The target is a polymerase beta nucleotidyltransferase domain-containing protein from Bacillota.

Target sequence: MENTGIKPQVIHEICHLAEQYGIDKVILFGSRARGDYKRVSDIDLAVSGKDVVRFALDVEEETSTLLKFDVVDLNSAMQQELRDSIAAEGRVLYEKI

Starting binder sequence: SQKEKKAAVEFILEEGDAILEEMVRESNRLKNQVAAAAGGQTAIQNSNAALAGSKSPAAREVLAIHDFFASLRRGFKEELRALAKRILQ

The two are predicted to dock like this:
Amino acid sequence: MENTGIKPQVIHEICHLAEQYGIDKVILFGSRARGDYKRVSDIDLAVSGKDVVRFALDVEEETSTLLKFDVVDLNSAMQQELRDSIAAEGRVLYEKI
Amino acid sequence: SQKEKKAAVEFILEEGDAILEEMVRESNRLKNQVAAAAGGQTAIQNSNAALAGSKSPAAREVLAIHDFFASLRRGFKEELRALAKRILQ
Repeated sequence: MENTGIKPQVIHEICHLAEQYGIDKVILFGSRARGDYKRVSDIDLAVSGKDVVRFALDVEEETSTLLKFDVVDLNSAMQQELRDSIAAEGRVLYEKI
Repeated sequence: SQKEKKAAVEFILEEGDAILEEMVRESNRLKNQVAAAAGGQTAIQNSNAALAGSKSPAAREVLAIHDFFASLRRGFKEELRALAKRILQ
């Protein structure tokens, strides 16, 4: 995943946790998806699937990064501007199947 | 200076990430040793949820190793994040 500033090992860890918790899709959005991130920018993930709450806890706790995660449930209510941003700039990290 | 403080924090975060990667590698190495000693390939050892439901001594040992390193990483992250906040104030 180029120009995100996220190490490949962290991407693999995110995907492994997604599989573990029955996640259907993980979409990177925000500055790291756009490529205009700072070194300490959060990792913004839009996620759908079975156990999004547990996934969100474990990406924060179990990945090999000190960066903070901001996880949004795609099936929850969210402002249209955020939904449009995810659709326009989102980069898929994981998709079941 | 504030610039120097930011550079120090970025260095600490980069070194901290490297240590976390080492903890993951060591955890995986030990879990794989336990799985190999218990009869080699197991399709379910890659799923912590499947292992949590298993009664085998090997599955319990793999989970104990996982939990130990997860707790260690959690505490390490918390302390380094707190340190970074103090440096930047």

All structures and outcomes described here are computed predictions, and none has been checked by experiment.

## Mutant 1: E21L

E21L, in binder helix 1, is predicted to bind better than the starting design. The glutamate forms a salt bridge with target K7, whereas the leucine rests against target Q9. Binder D17 now pairs with K7, which may make the charge at position 21 dispensable. This mutant becomes the incumbent, the best design so far.

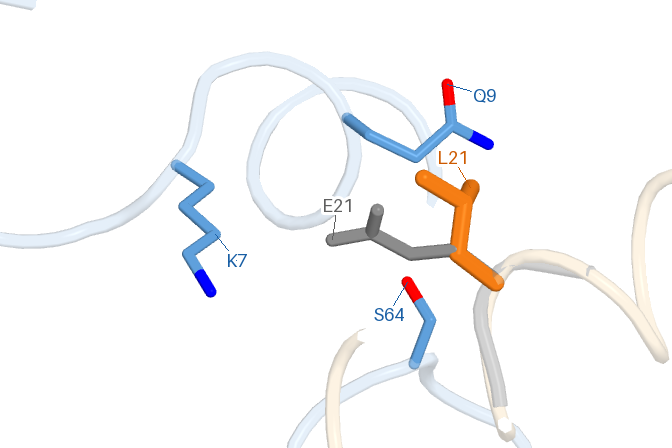
E21L beside target K7, Q9 and S64, with the old side chain gray, the new one orange and target residues blue. Each close-up shows one of several predicted models, with close polar atoms joined by dashes; the text counts only contacts that most of the models share.

## Mutant 2: R73M

With R73M in helix 3, the design is predicted to bind far better, and the substitution is kept. Methionine gives up the arginine's hydrogen bond to the backbone of target E62 but still lies against that residue. A flexible nonpolar chain may fit here without the cost of partly burying a charge, though the contacts alone do not explain so large a gain.

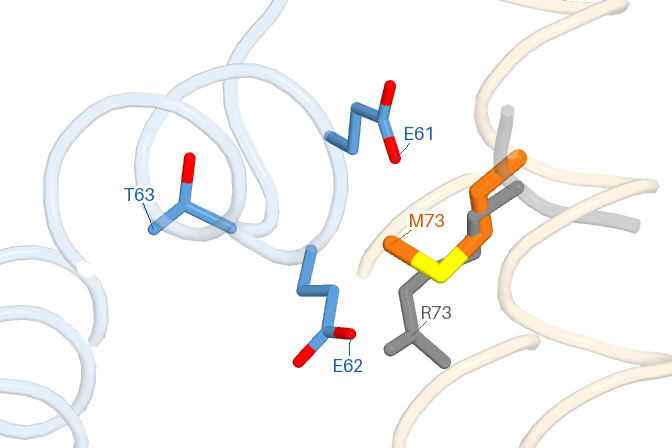
R73M with target E61, E62 and T63.

## Mutant 3: E10K, S47G, K77R

Combining E10K, S47G and K77R makes predicted binding far worse. Binder R77 retains the lysine's hydrogen bonds to the backbone of target E60, T63 and T65 and adds E61, while position 47 stays peripheral. The broader arginine may suit this loop poorly, or binder K10 may repel neighboring target R39. The effects cannot be separated.

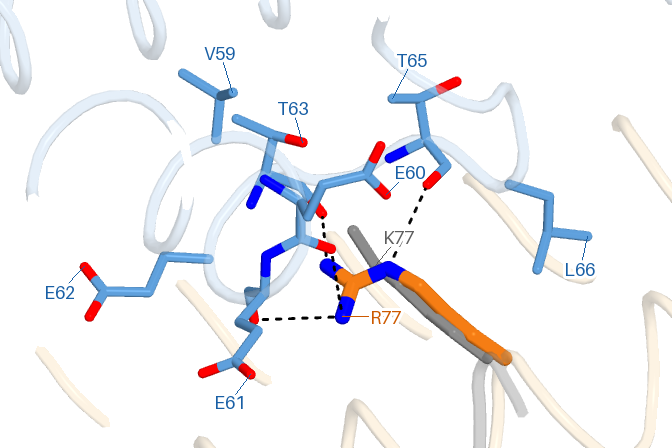
K77R among target residues V59 to T63, T65 and L66.

## Mutant 4: L13Q, G16K, S47A

The mutant carrying L13Q, G16K and S47A is predicted to bind far worse and cannot be placed reliably on the target. In the incumbent, binder L13 packs against target L66 and G16 grazes it. Polar side chains around that leucine could disrupt a hydrophobic patch, but neither substitution is tested alone.

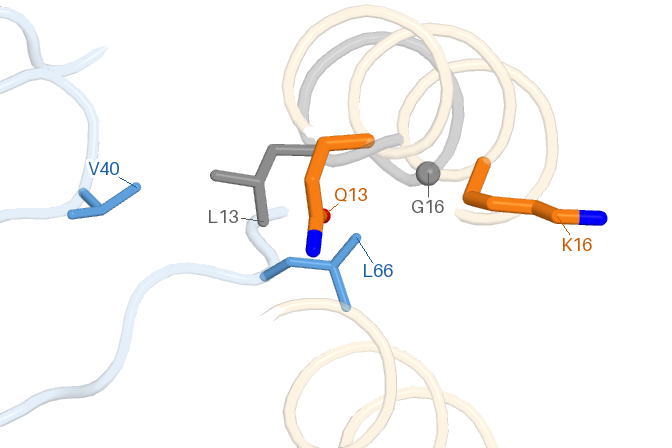
L13Q and G16K laid onto the incumbent's pose, near target V40 and L66.

## Mutant 5: A7E, L13M, A70S

A7E, L13M and A70S together leave predicted binding about the same and are not kept. Binder M13 maintains contact with target L66 and also reaches V40 and L67. Binder S70 hydrogen-bonds to target E62, while position 7 has no lasting partner. Methionine appears to be an acceptable replacement for L13, although the added contacts bring no net benefit.

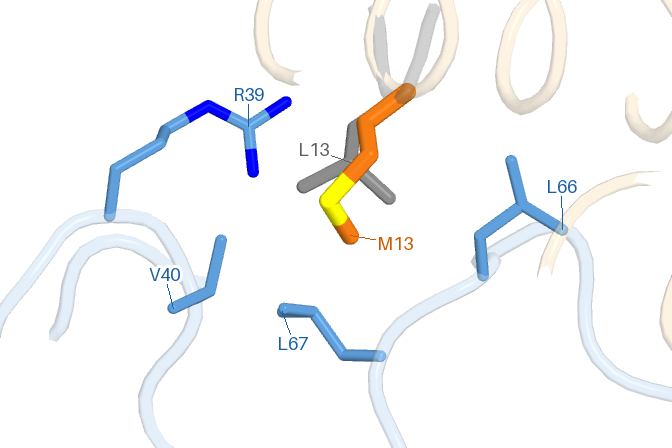
L13M with target R39, V40, L66 and L67.

## Mutant 6: E14N, L20I, L80S

Predicted binding is far worse with E14N, L20I and L80S. Binder position 14 exchanges salt bridges with target K7 and R39 for a hydrogen bond to R39. Binder I20 loses contact with target T65, and S80 offers target L66 a small polar group in place of leucine. Lost charge pairing and thinner nonpolar packing may both contribute.

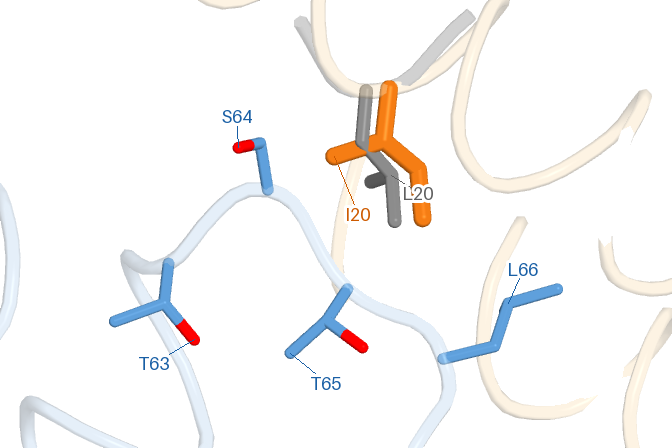
L20I beside target T63, S64, T65 and L66.

## Mutant 7: S47Y

S47Y, in helix 2, is predicted to bind about as well as the incumbent, which stands. Serine and tyrosine each only brush target Q20, so the ring appears to add little in this background.

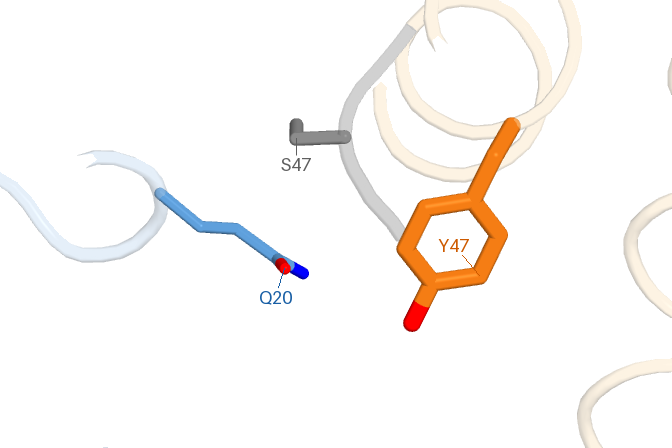
S47Y near target Q20, with the earlier binder laid onto the new pose.

## Mutant 8: A84I

A84I, in helix 3, has no appreciable effect on predicted binding and is set aside. Neither side chain touches the target consistently, which probably leaves the extra hydrophobic surface unused.

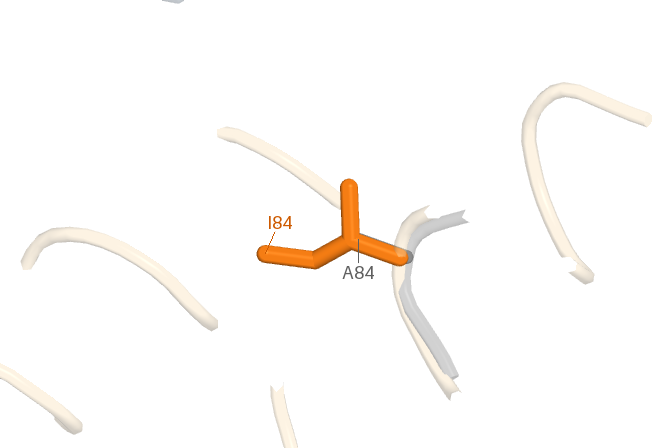
A84I, with no target residue close enough to be drawn.

## Mutant 9: R81K

The R81K mutant is predicted to bind worse. Lysine preserves the salt bridge from helix 3 to target E60 but loses the arginine's hydrogen bonds to the backbone of target L66 and L67. Charge alone seems insufficient: arginine's branched tip can engage the acid and the loop backbone at once.

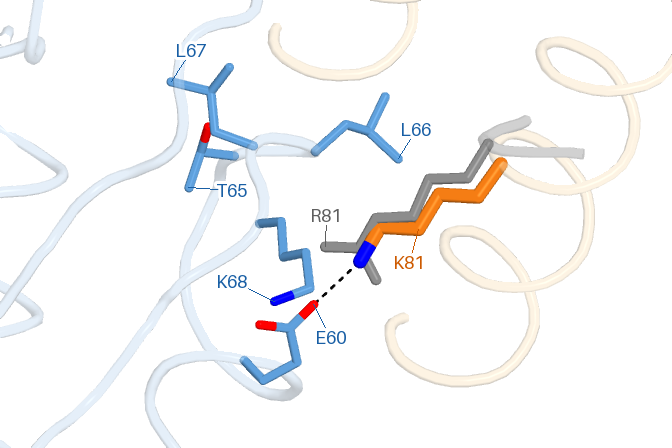
R81K with target E60 and residues T65 to K68.

## Mutant 10: E10D, S47Y, L51R

Together, E10D, S47Y and L51R are predicted to give better binding, and all are carried forward. Binder D10 forms a salt bridge with target R39, where glutamate only made packing contact. In helix 2, Y47 hydrogen-bonds to target Y21, and R51 lies against target R54 despite their like charges, whereas L51 had no steady partner. Because S47Y alone is neutral, the gain presumably requires at least one of the other substitutions.

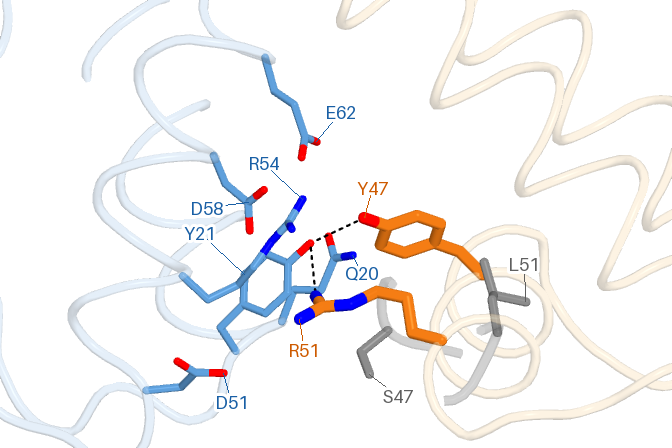
S47Y and L51R near target Q20, Y21 and R54, with the earlier binder laid onto the new pose.

## Mutant 11: L20T

With L20T, predicted binding roughly matches that of the new incumbent, so leucine stays. Binder L20 spans target S64, T65 and L66, while threonine packs only against S64. This helix 1 position seems to tolerate a smaller side chain.

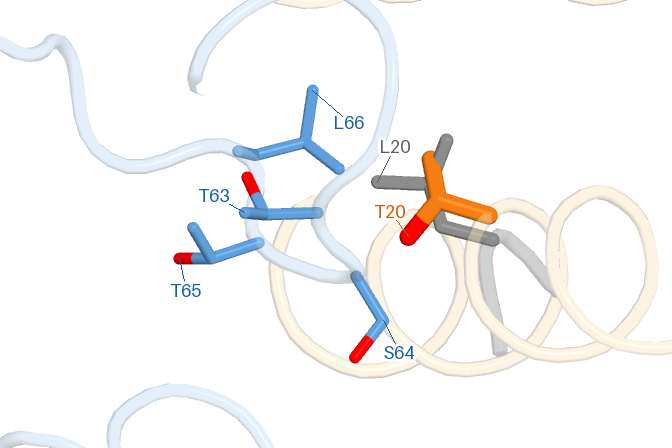
L20T beside target residues T63 to L66.

## Mutant 12: L13A, L21F, K77I

L13A, L21F and K77I yield a mutant predicted to bind far worse, with no dependable model of the complex. In the incumbent, binder L13 touches target R39 and L66, and binder L21 touches target Q9 and S64. Both positions change size, and isoleucine cannot supply the hydrogen bonds that K77 donates to the target backbone. Any of these changes could contribute.

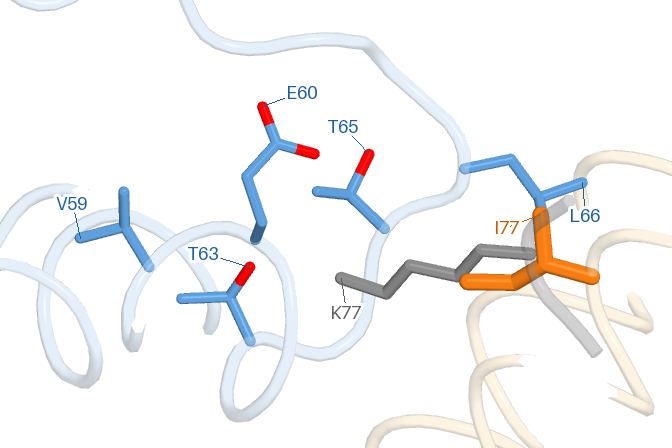
K77I with target V59, E60, T63, T65 and L66.

## Mutant 13: L20Y

L20Y alone is predicted to bind far worse, and its position on the target becomes uncertain. Since binder L20 fits against target S64, T65 and L66 and threonine is tolerated, the likely problem is too little room for a long, rigid aromatic group.

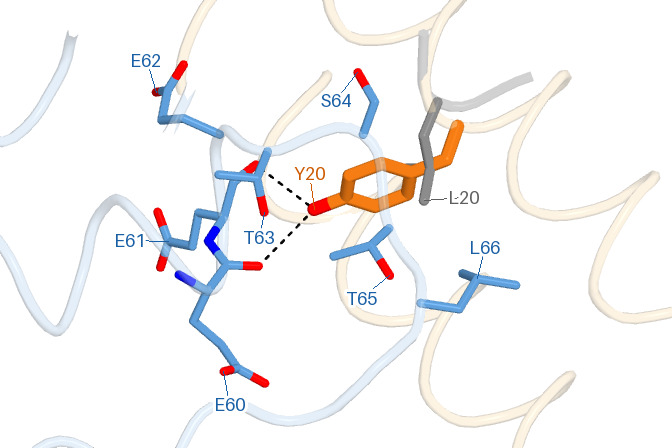
L20Y with target residues E60 to L66.

## Mutant 14: L13D

Modelled binding is worse with L13D. The aspartate gains a salt bridge to target R39 and remains against target L66, both of which the leucine contacts. The new ion pair apparently does not repay the cost of placing a charge against a hydrophobic side chain.

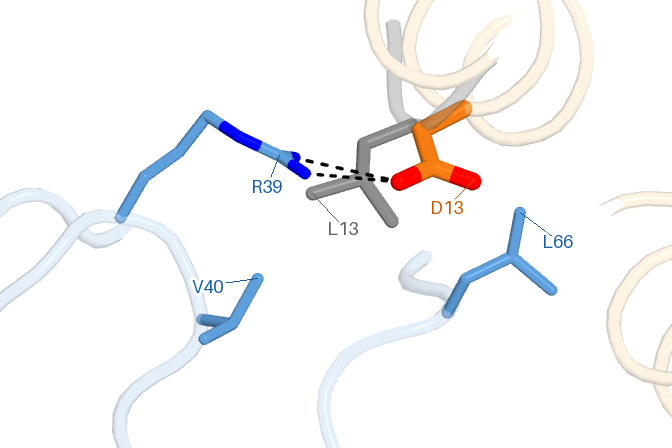
L13D beside target R39, V40 and L66.

## Mutant 15: E14D, Y47L, R51E

The combination of E14D, Y47L and R51E is predicted to bind worse. Binder D14 retains the salt bridges to target K7 and R39, and binder E51 gains one with target R54, but L47 cannot hydrogen-bond to target Y21. That loss or the shorter reach of D14 may matter. Better charge matching at position 51 does not ensure a net gain.

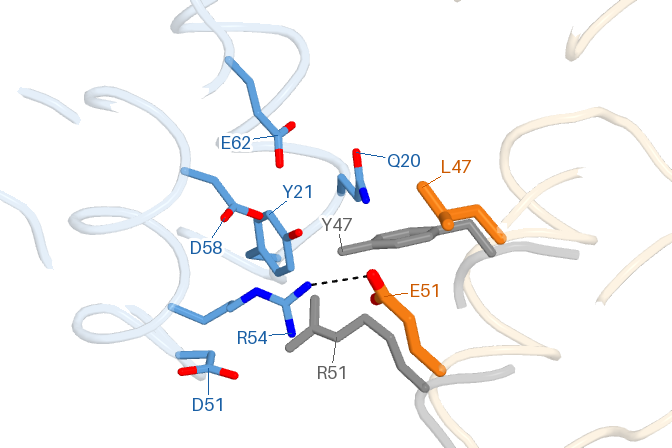
R51E and Y47L near target Q20, Y21 and R54.

## Mutant 16: Y47I, K77S, R81H

With Y47I, K77S and R81H, the design is predicted to bind far worse and settles into no reliable orientation. Isoleucine lacks the hydroxyl that meets target Y21. Serine and histidine are probably too short to reproduce the bonds from binder K77 and R81 to the target backbone, though each substitution's share is unknown.

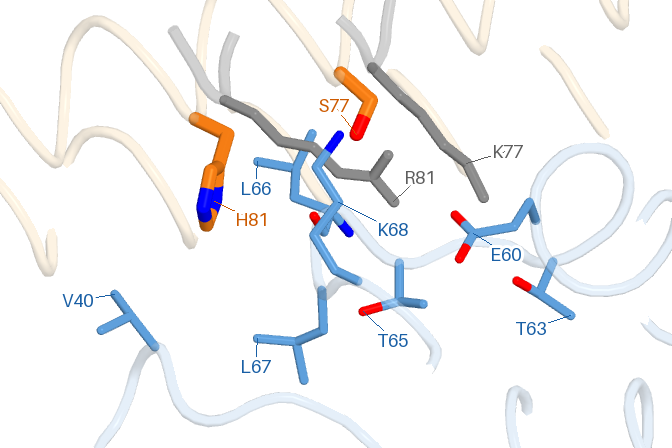
R81H and K77S with target E60, T63 and residues T65 to K68.

## Mutant 17: E14K, R51K, M73F

Far worse binding is predicted for E14K, R51K and M73F together. Charge reversal at binder position 14 removes the salt bridges to target K7 and R39, a plausible cause that is not isolated here. Binder K51 remains a positive charge near target R54, and F73 extends its packing from target E62 to E61.

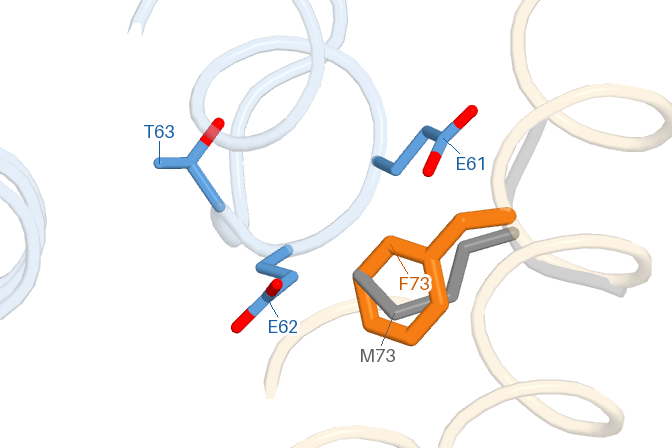
M73F beside target E61, E62 and T63.

## Mutant 18: L20F

L20F is predicted to bind worse. Phenylalanine still contacts target S64, T65 and L66, but binder M73 loses its packing against target E62, and binder K77 loses a hydrogen bond to target T63. The ring may nudge the loop away from helix 3, consistent with the crowding inferred for tyrosine.

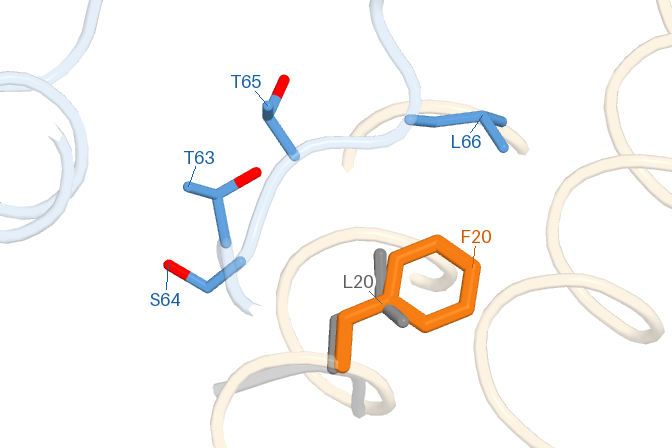
L20F with target T63, S64, T65 and L66.

## Mutant 19: I12Y

I12Y, in helix 1, makes predicted binding worse, so the incumbent stands. Both side chains make only glancing contact with target L66. Some helix 3 contacts shift, but they offer no clear explanation.

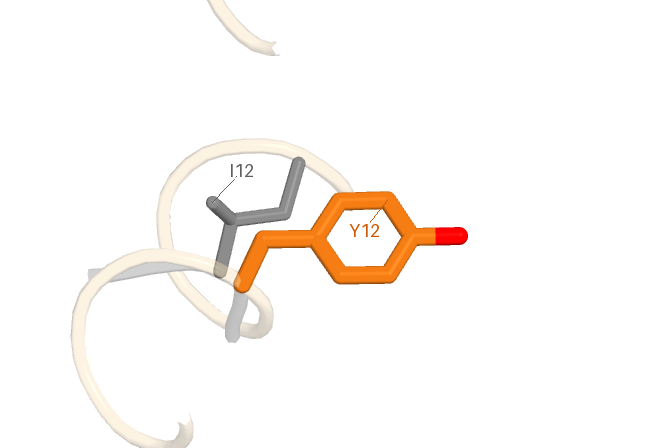
I12Y, with no target residue near enough to be shown.

## The best design and what the target favors

The best design is mutant 10, which carries E10D, E21L, S47Y, L51R and R73M and is predicted to bind far better than the start.

Final binder sequence: SQKEKKAAVDFILEEGDAILLEMVRESNRLKNQVAAAAGGQTAIQNYNAARAGSKSPAAREVLAIHDFFASLMRGFKEELRALAKRILQ

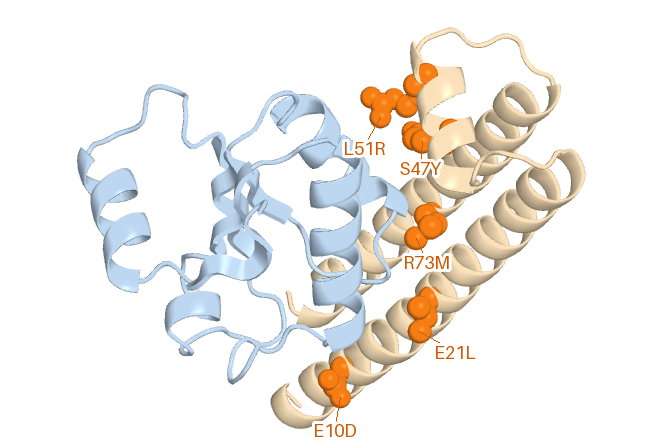
The final complex, with the target pale blue, the binder pale orange and side chains that differ from the start as orange spheres.

The predictions favor a binder whose helices 1 and 3 grip the target from E60 to K68. Binder L13, L20 and L80 surround target L66 with nonpolar surface. Position 13 suits leucine and apparently methionine, while position 20 accepts leucine or the smaller threonine. Long, basic K77 and R81 hydrogen-bond to the target backbone, with arginine preferred over lysine at 81. Nearby, nonpolar L21 and M73 each outperform the charged residue they replace, M73 by a wide margin.

Around this core, the models favor acidic side chains at binder positions 10, 14 and 17, facing target K7 and R39. Binder Y47 and R51 extend the interface to target Y21 and R54, although their benefit appears only in combination with D10.

The predictions disfavor aromatic rings at binder position 20, aspartate at 13 and tyrosine at 12. Less directly, the combined mutants argue against replacing K77, removing the acid at 14, or placing lysine at 10 or serine at 80. Added bulk that does not engage the target, as at position 84, brings no predicted gain.